The target is a DUF2442 domain-containing protein from Acidimicrobiales: MDASRPPQAVEVQARQPFKLWIRFDDGVSGIVDLAEWSTRGVFTAWSDVSFFRTAHVRPYGAIAWGQDDALELDPTSMYMDLTGKSFEDLHPKPWPDLVS

The starting design is an 86-residue minibinder: QIFTGRLYIPPKDKSKDLEAVDVSLEGKNITIRIGDDEFEFDVKDEKKFKKIVEKIAKKYDLDVEKLRRKVLPVIYRLVDAHLASQ

Here is the predicted structure of the unmutated complex.
Amino acid sequence: MDASRPPQAVEVQARQPFKLWIRFDDGVSGIVDLAEWSTRGVFTAWSDVSFFRTAHVRPYGAIAWGQDDALELDPTSMYMDLTGKSFEDLHPKPWPDLVS
Amino acid sequence: QIFTGRLYIPPKDKSKDLEAVDVSLEGKNITIRIGDDEFEFDVKDEKKFKKIVEKIAKKYDLDVEKLRRKVLPVIYRLVDAHLASQ
């Protein structure tokens, strides 16, 4: 990790009900609760326990569910909840350094 | 090579379903797709990104800052994927 950027998720495990244990590449880990989303739109699919248990990390850190990554979620807010860090703490080089 | 990500954002009108927003990066070109709309910009062009976010937020009745905070992390991940692939 040779440039400032948000930590990436590297491991995730489903926990009942509607929780994830998640670990980031900087060593931060913990439990996050996703229940508030479980009744909203596409996230109602989480009520199928077998589907929720498919939680995995995509390349480059997104959390996904299903065989074809049918549902995905960016873990930035999870990291903020676990650490108390702000959005600005995680994005110290907001632009234009994203591509150089 | 194309890198893609998807995010969901609740509209201000709580009776409406979540909006799905697709973001892709190919080379240095970012494409944002929402509903029937598609926007493109060079990843270096932060000013155009800000204008696109404001336009989407107005059209889809979304909070502009919430939209930015959901889209920007996805852009970071796609750029990281691009750089790792070099």
């Amino acid at each position: 990790m040779d440039a400032s950027r948000p930590p990436q998720a590297v491991e995730v495990q489903a926990r009942q009900p509607f929780k994830l244990w998640i670990r980031f590449d900087d060593g931060v880990s913990g439990i996050v609760d996703l229940a508030e989303w479980s009744t909203r739109g596409v996230f109602t699919a989480w009520s199928d326990v077998s589907f929720f248990r498919t939680a995995h990390v995509r390349p480059y850190g997104a959390i996904a569910w299903g065989q074809d990554d049918a549902l995905e979620l960016d873990p930035t807010s999870m990291y903020m909840d676990l650490t108390g860090k702000s959005f600005e703490d995680l994005h110290p080089k907001p632009w234009p350094d994203l591509v150089s | 090579q194309i890198f893609t990500g998807r995010l969901y954002i609740p509209p201000k009108d709580k009776s409406k379903d979540l909006e799905a927003v697709d973001v892709s990066l190919e080379g240095k070109n970012i494409t944002i797709r929402i509903g029937d709309d598609e926007f493109e910009f060079d990843v270096k062009d932060e000013k155009k990104f800000k204008k696109i976010v404001e336009k989407i937020a107005k059209k889809y009745d979304l909070d502009v800052e919430k939209l930015r905070r959901k889209v920007l992390p996805v852009i970071y991940r796609l750029v990281d994927a691009h750089l790792a692939s070099q």

The site combines aromatic target residues (W37, F43, Y60, F87, W95), an acidic patch (E72, D74) and loops near both ends of the target chain. The binder meets it mainly through its second helix, with further contacts from its first helix, strands and loops. All structures and effects on binding described here are computed rather than measured. Each step makes a few changes to the parent sequence, the best design so far, and is judged against it.

Could E46A/Y76W/R77Y weaken the interaction with the target? Yes, it likely weakens it in the model, so the starting design remains the parent sequence. On the binder's second helix, Y77 hydrogen-bonds to the target backbone but gives up arginine's salt bridges to target E72 and D74. W76 spreads over more of the target, trading a backbone hydrogen bond at target K93 for one at S4. Position 46, in the first helix, still touches target W95. The lost charge pairing is a plausible cost, though no change is tested alone.

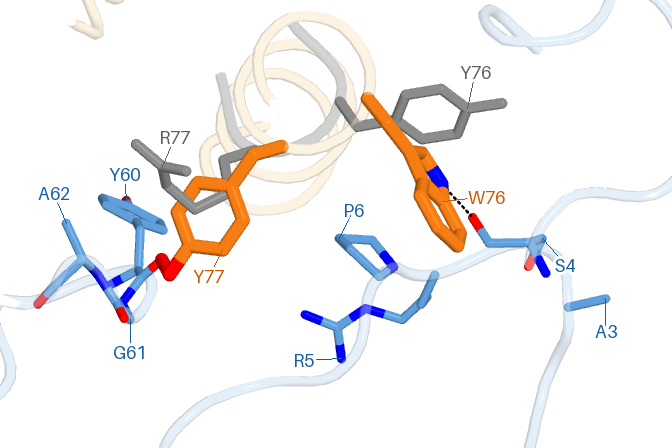
Y76W and R77Y beside target S4, P6, Y60 and A62, with old side chains in gray, new ones in orange and target residues in blue. Each close-up shows one of several predicted models, with close polar atoms joined by dashes; the text goes by what most predictions agree on, which may be fewer bonds.

Is G5K/F49Y an upgrade? Yes, a predicted upgrade, and both changes carry forward. In the binder's first strand, G5 hardly reaches target E72, whereas lysine lies against it and forms a salt bridge, despite the like charge of target R58 nearby. Binder R6 loses its own hold on that glutamate. Position 49, in the first helix, meets target W95 with either ring. The new salt bridge is the most visible explanation, but tyrosine may contribute.

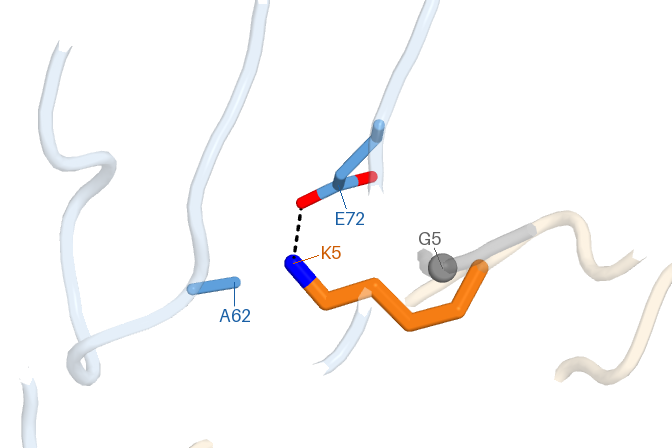
G5K beside target A62 and E72.

Does R69K/D80Y/L83K strengthen binding to the target? Yes, it is predicted to, and these second-helix changes all join the parent sequence. Binder D80 had a salt bridge to target R5 and a hydrogen bond to Q8; tyrosine instead rests against target R5, P6, Q8 and Y60. K83 keeps leucine's contact with target L98 and adds a hydrogen bond to the backbone of D97. Position 69 has no steady contact either way. Broader packing and the added bond may outweigh the lost polar pairings.

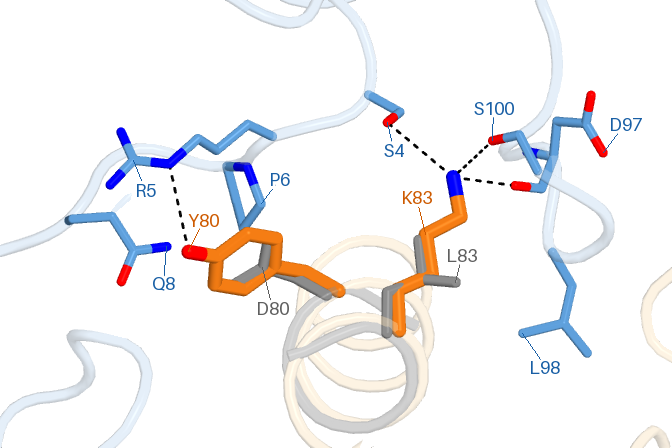
D80Y and L83K with target R5, P6, Q8, D97 and L98.

Could K5E/D17M weaken the interaction? Yes, the model weakens it greatly, and the changes are dropped. Reversing the charge at binder position 5 replaces the salt bridge to target E72 with an acid close to both E72 and D74. Loop position 17 goes from grazing target G41 to no steady contact. Repulsion at the acidic patch is the likelier cause.

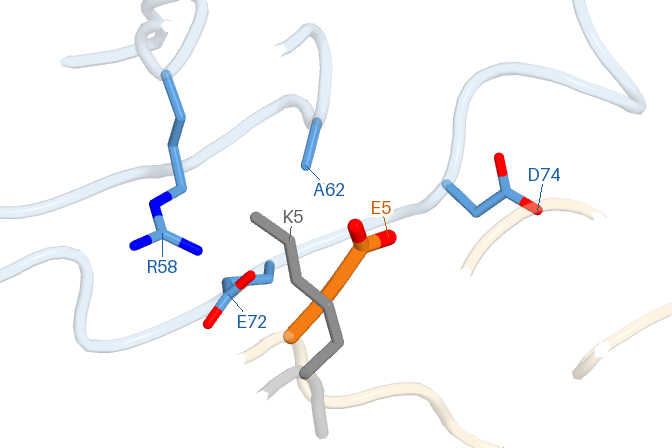
K5E among target R58, E72 and D74.

Is L25I/L72K/Y80D an upgrade? No, a predicted downgrade, so the parent sequence stands. Aspartate at binder position 80 recovers the salt bridge to target R5 but loses the ring's contacts with Q8 and Y60. K72, on the second helix, still meets target F87 and W95, though it brings a charge to an aromatic surface. Either could hurt. Position 25, in the second strand, only brushes target L98 before and after.

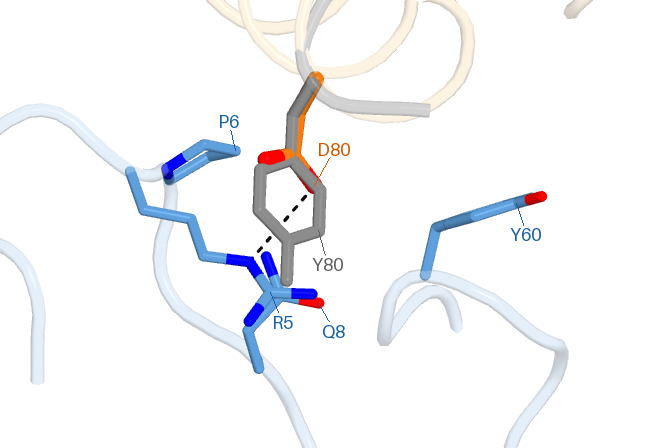
Y80D beside target R5, P6, Q8 and Y60.

Does K44F/Y76H strengthen binding? No, predicted binding gets weaker, and neither change is kept. Binder Y76 lies among target S4, F87, H91, W95 and P96. The smaller histidine hydrogen-bonds to target S4 and the P94 backbone but no longer reaches F87 or W95, suggesting that polar bonds do not replace that packing. Meanwhile, binder loop position 44 shifts from target V99 to L98.

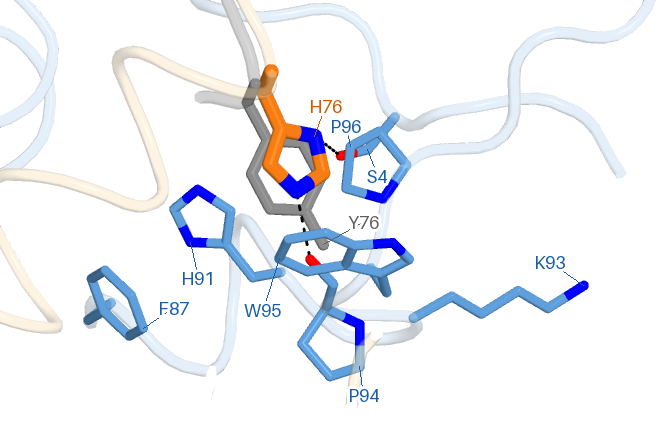
Y76H among target S4, F87, H91, P94 and W95.

Could K5V/P10Q weaken the interaction? Yes, it is expected to, and the parent sequence stays. Valine at binder position 5 is short and uncharged, so the salt bridge to target E72 disappears. In a binder loop, P10 rested on target W37, while glutamine only skims R40. Both losses may count, even though binder R6 regains a backbone hydrogen bond to target E72.

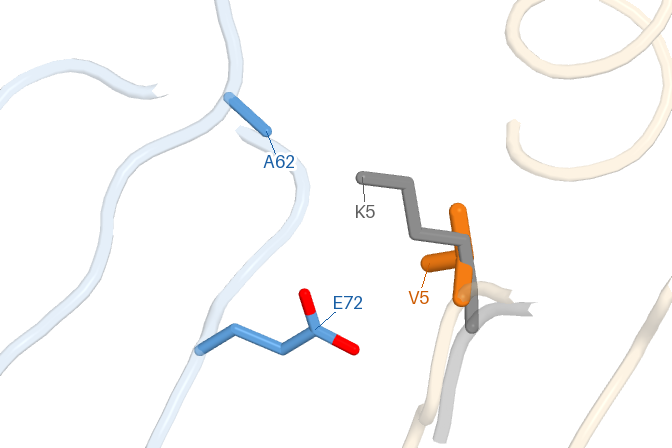
K5V beside target A62 and E72.

Is R6V/D17K/L72M an upgrade? No, a large predicted downgrade, and it is set aside. Binder M72 keeps leucine's contacts with target F87 and W95 and adds P96. Strand position 6 and loop position 17 have little contact with the target before or after. Binder K16 loses its backbone hydrogen bond to target R40, but the contacts do not account well for so large a drop.

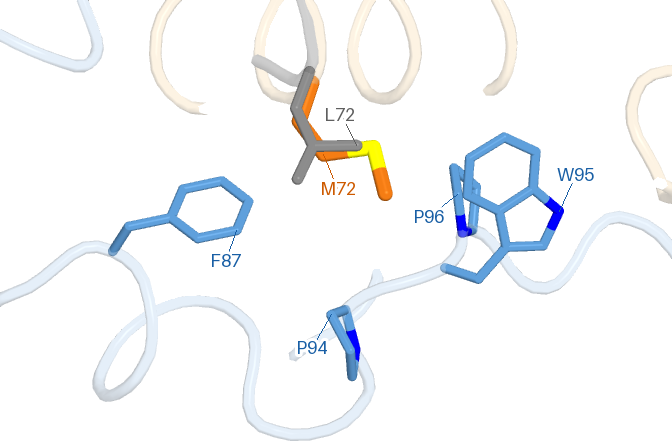
L72M beside target F87, W95 and P96.

Does K16Y/L72N/Y76M strengthen binding? No, modelled binding gets weaker, leaving the parent sequence in place. The polar N72 retains target F87 but loses W95, and binder loop position 16 loses its backbone hydrogen bond to target R40. M76 covers much of the surface that tyrosine did, without the ring or the bond to the target's K93 backbone. The cost may be shared among the changes.

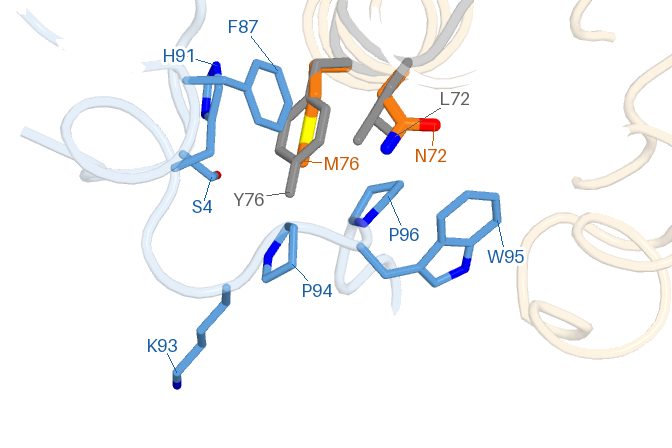
Y76M and L72N among target F87, H91, K93 and W95.

Could P73Y/A81G weaken the interaction? Yes, severely, according to the prediction, and both changes are discarded. In the binder's second helix, P73 sits against target T76 and F87, and A81 against target Y60. The altered binder cannot be placed reliably, so its contacts are unknown. Tyrosine may be too bulky for the proline's place, and glycine may loosen the helix.

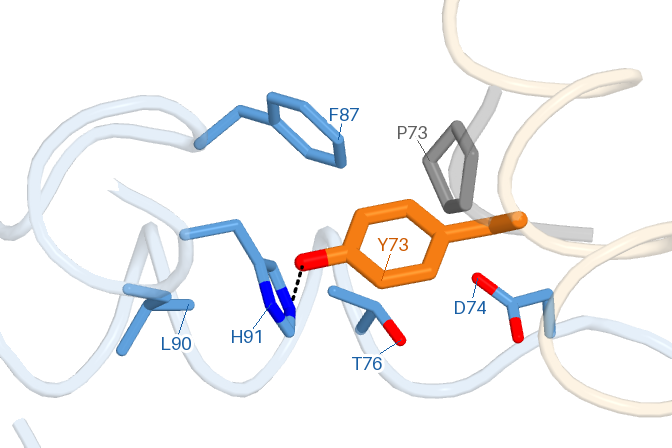
P73Y with target D74, T76, F87 and H91.

Is Y8M/L72V/Y76Q an upgrade? No, a steep computed downgrade, and nothing carries forward. Binder Q76 touches target S4 and hydrogen-bonds to H91, but gives up tyrosine's contacts with F87, W95 and P96. The shorter V72 also loses target W95, while gaining H91 and P96. M8, in the first strand, keeps target V42 and F43. Thinner packing around target W95 is a reasonable explanation.

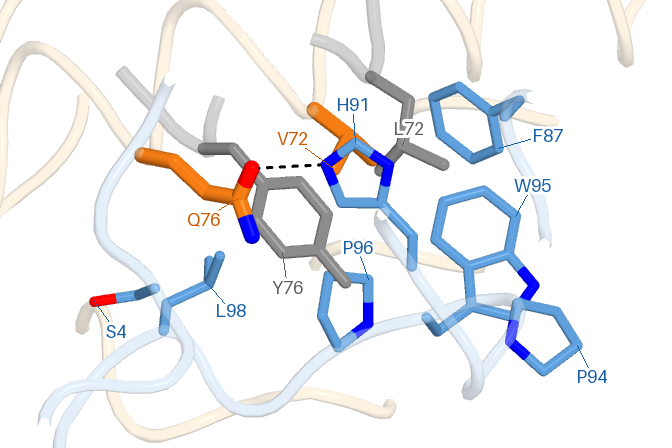
Y76Q and L72V among target S4, F87, H91, W95 and P96.

Does A20P/Y76F strengthen binding? Yes, it strengthens predicted binding, and both changes enter the parent sequence. Without tyrosine's hydroxyl, binder F76 cannot hydrogen-bond to the target's K93 backbone, yet it keeps target S4, F87, H91, W95 and P96 and adds P94. This suggests that the ring matters more than the hydroxyl in this largely nonpolar pocket. Position 20, in the second strand, makes no steady contact, though proline could act through the binder's fold.

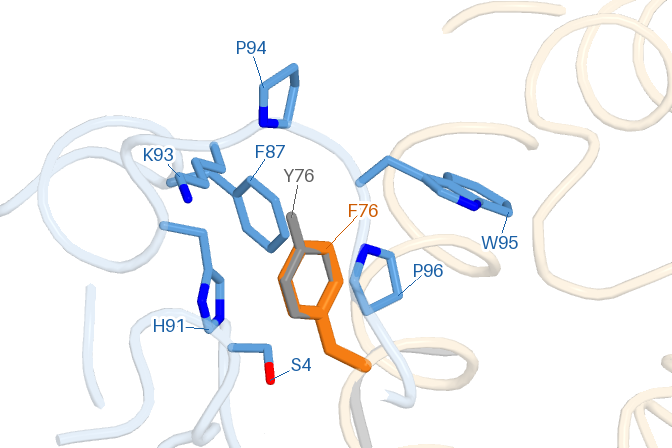
Y76F among target F87, H91, K93, P94 and W95.

Could I9V/P73S weaken the interaction? Yes, a weaker interaction is predicted, so the parent sequence is retained. Binder P73 fits against target T76 and F87, whereas serine only grazes them and D74. Position 9, in the first strand, has no lasting contact in either form. Losing the compact proline ring seems the more direct cause.

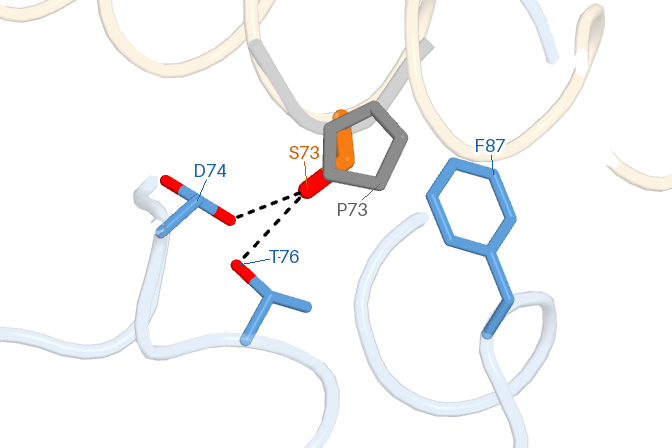
P73S beside target D74, T76 and F87.

Is Y49F/F76I an upgrade? No, a major downgrade in the model, and it is not kept. The branched I76 touches target P6, H91 and L98, leaving the F87, P94, W95 and P96 surface that phenylalanine covered. Binder R77 also loses its hydrogen bond to target T76, and binder K83 its salt bridge to target D2. Position 49 still meets target W95, so the contacts point toward position 76 without isolating it.

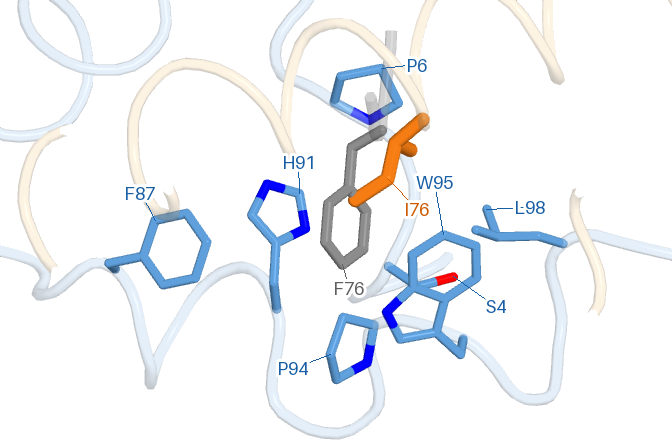
F76I among target P6, F87, H91, W95 and L98.

Does I9V/P73S/F76I strengthen binding? No, computed binding gets weaker, and the parent sequence is unchanged. Binder I76 again shifts to target P6, H91 and L98, while S73 keeps target T76 but loses F87. V9 makes no steady contact. Neither altered helix position now covers target F87, which may explain the decline.

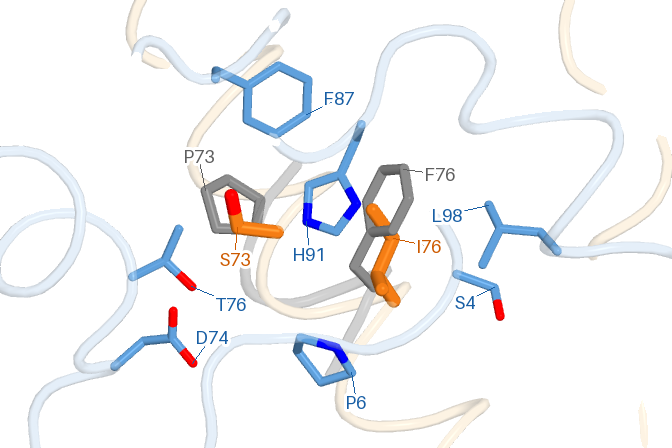
F76I and P73S with target P6, T76, F87 and H91.

Could E38V/F76I weaken the interaction? Yes, the model says it likely does, and the pair is dropped. Binder position 38, in the fourth strand, has no stable contact before or after, while I76 reaches only target P6 and H91. F76I has now fared poorly with different companions, which supports a preference for phenylalanine. The larger drop alongside Y49F hints that binder Y49 also helps, although its contacts do not show how.

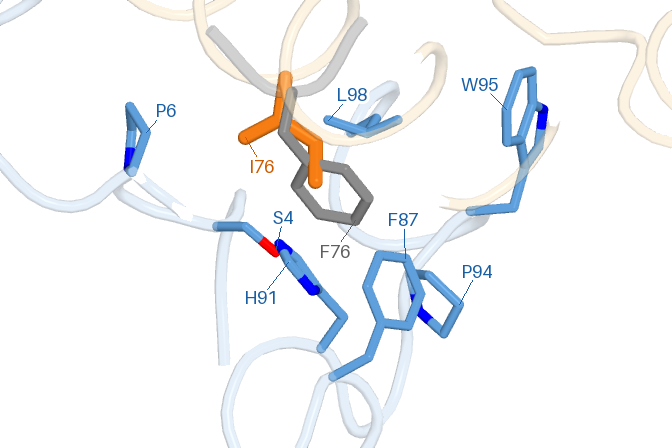
F76I beside target P6, F87, H91 and W95.

Is P73Y/H82W an upgrade? No, it is predicted to be a large downgrade, and the parent sequence holds. Binder Y73 keeps target T76 and F87 and extends to P7, L90 and H91. Farther along the helix, W82 loses histidine's contact with target L98, and binder K28 and I75 lose target L98 and W95 respectively. The bulkier residues may gain local contact at the price of disturbing the wider fit.

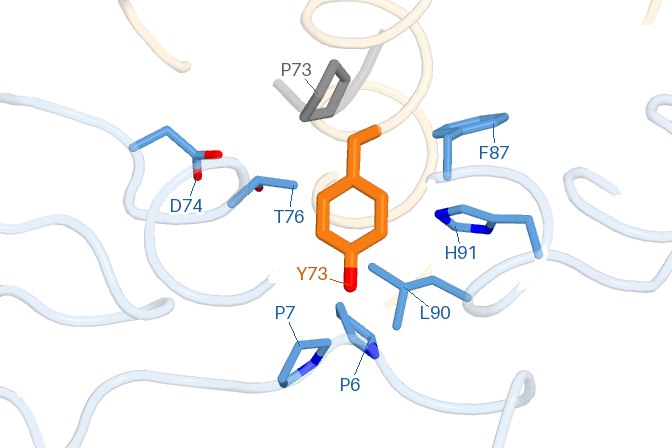
P73Y among target P7, T76, F87, L90 and H91.

Does P11V/P73S strengthen binding? No, binding is expected to get weaker, and neither change is adopted. Here binder S73 hydrogen-bonds to target D74 and T76, replacing proline's nonpolar contact with T76 and F87. Loop position 11 has no steady contact either way, and binder I75 loses target W95. The new hydrogen bonds apparently do not make up for the proline's fit.

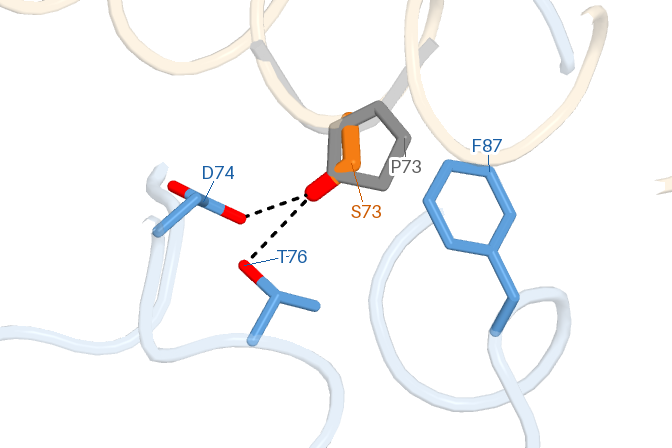
P73S with target D74, T76 and F87.

The best design overall carries G5K/A20P/F49Y/R69K/Y76F/D80Y/L83K, has a confidently modelled interface and is predicted to bind far better than the start: QIFTKRLYIPPKDKSKDLEPVDVSLEGKNITIRIGDDEFEFDVKDEKKYKKIVEKIAKKYDLDVEKLRKKVLPVIFRLVYAHKASQ

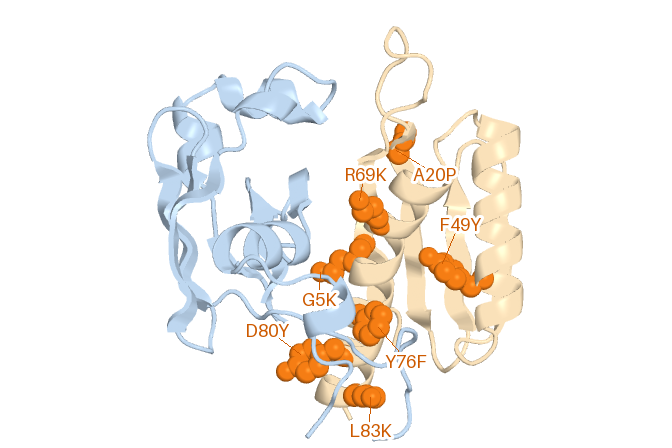
The whole final complex, with the target in pale blue, the binder in pale orange and side chains that differ from the start as orange spheres.

The predictions favor a binder whose second helix fits closely against the target's aromatic and proline-rich surface. That means leucine at binder position 72 against target F87 and W95, a compact proline at 73, and phenylalanine at 76 in the pocket formed by target F87, H91 and P94 through P96. Farther along, they favor tyrosine at 80 against target R5, P6, Q8 and Y60, and lysine at 83 reaching target D2 and the D97 backbone. Positive side chains suit the acidic patch, with binder K5 pairing with target E72 and binder R77 with target D74. At the edges, binder Y49 helps cover target W95, while binder Y8, P10 and L18 cover the target's W37, V42 and F43 patch.

Because the changes came in groups, these preferences are inferences, and binder P20 and K69 may simply be passengers. The predictions argue against an acid at binder position 5 or 80, losing the positive charge at 5 or 77, polar residues at 72, serine or tyrosine at 73, and small, polar or non-aromatic replacements for the ring at 76. Extra contacts from a bulkier residue, or new hydrogen bonds from a smaller one, tend not to pay when the surrounding fit or charge pairing suffers.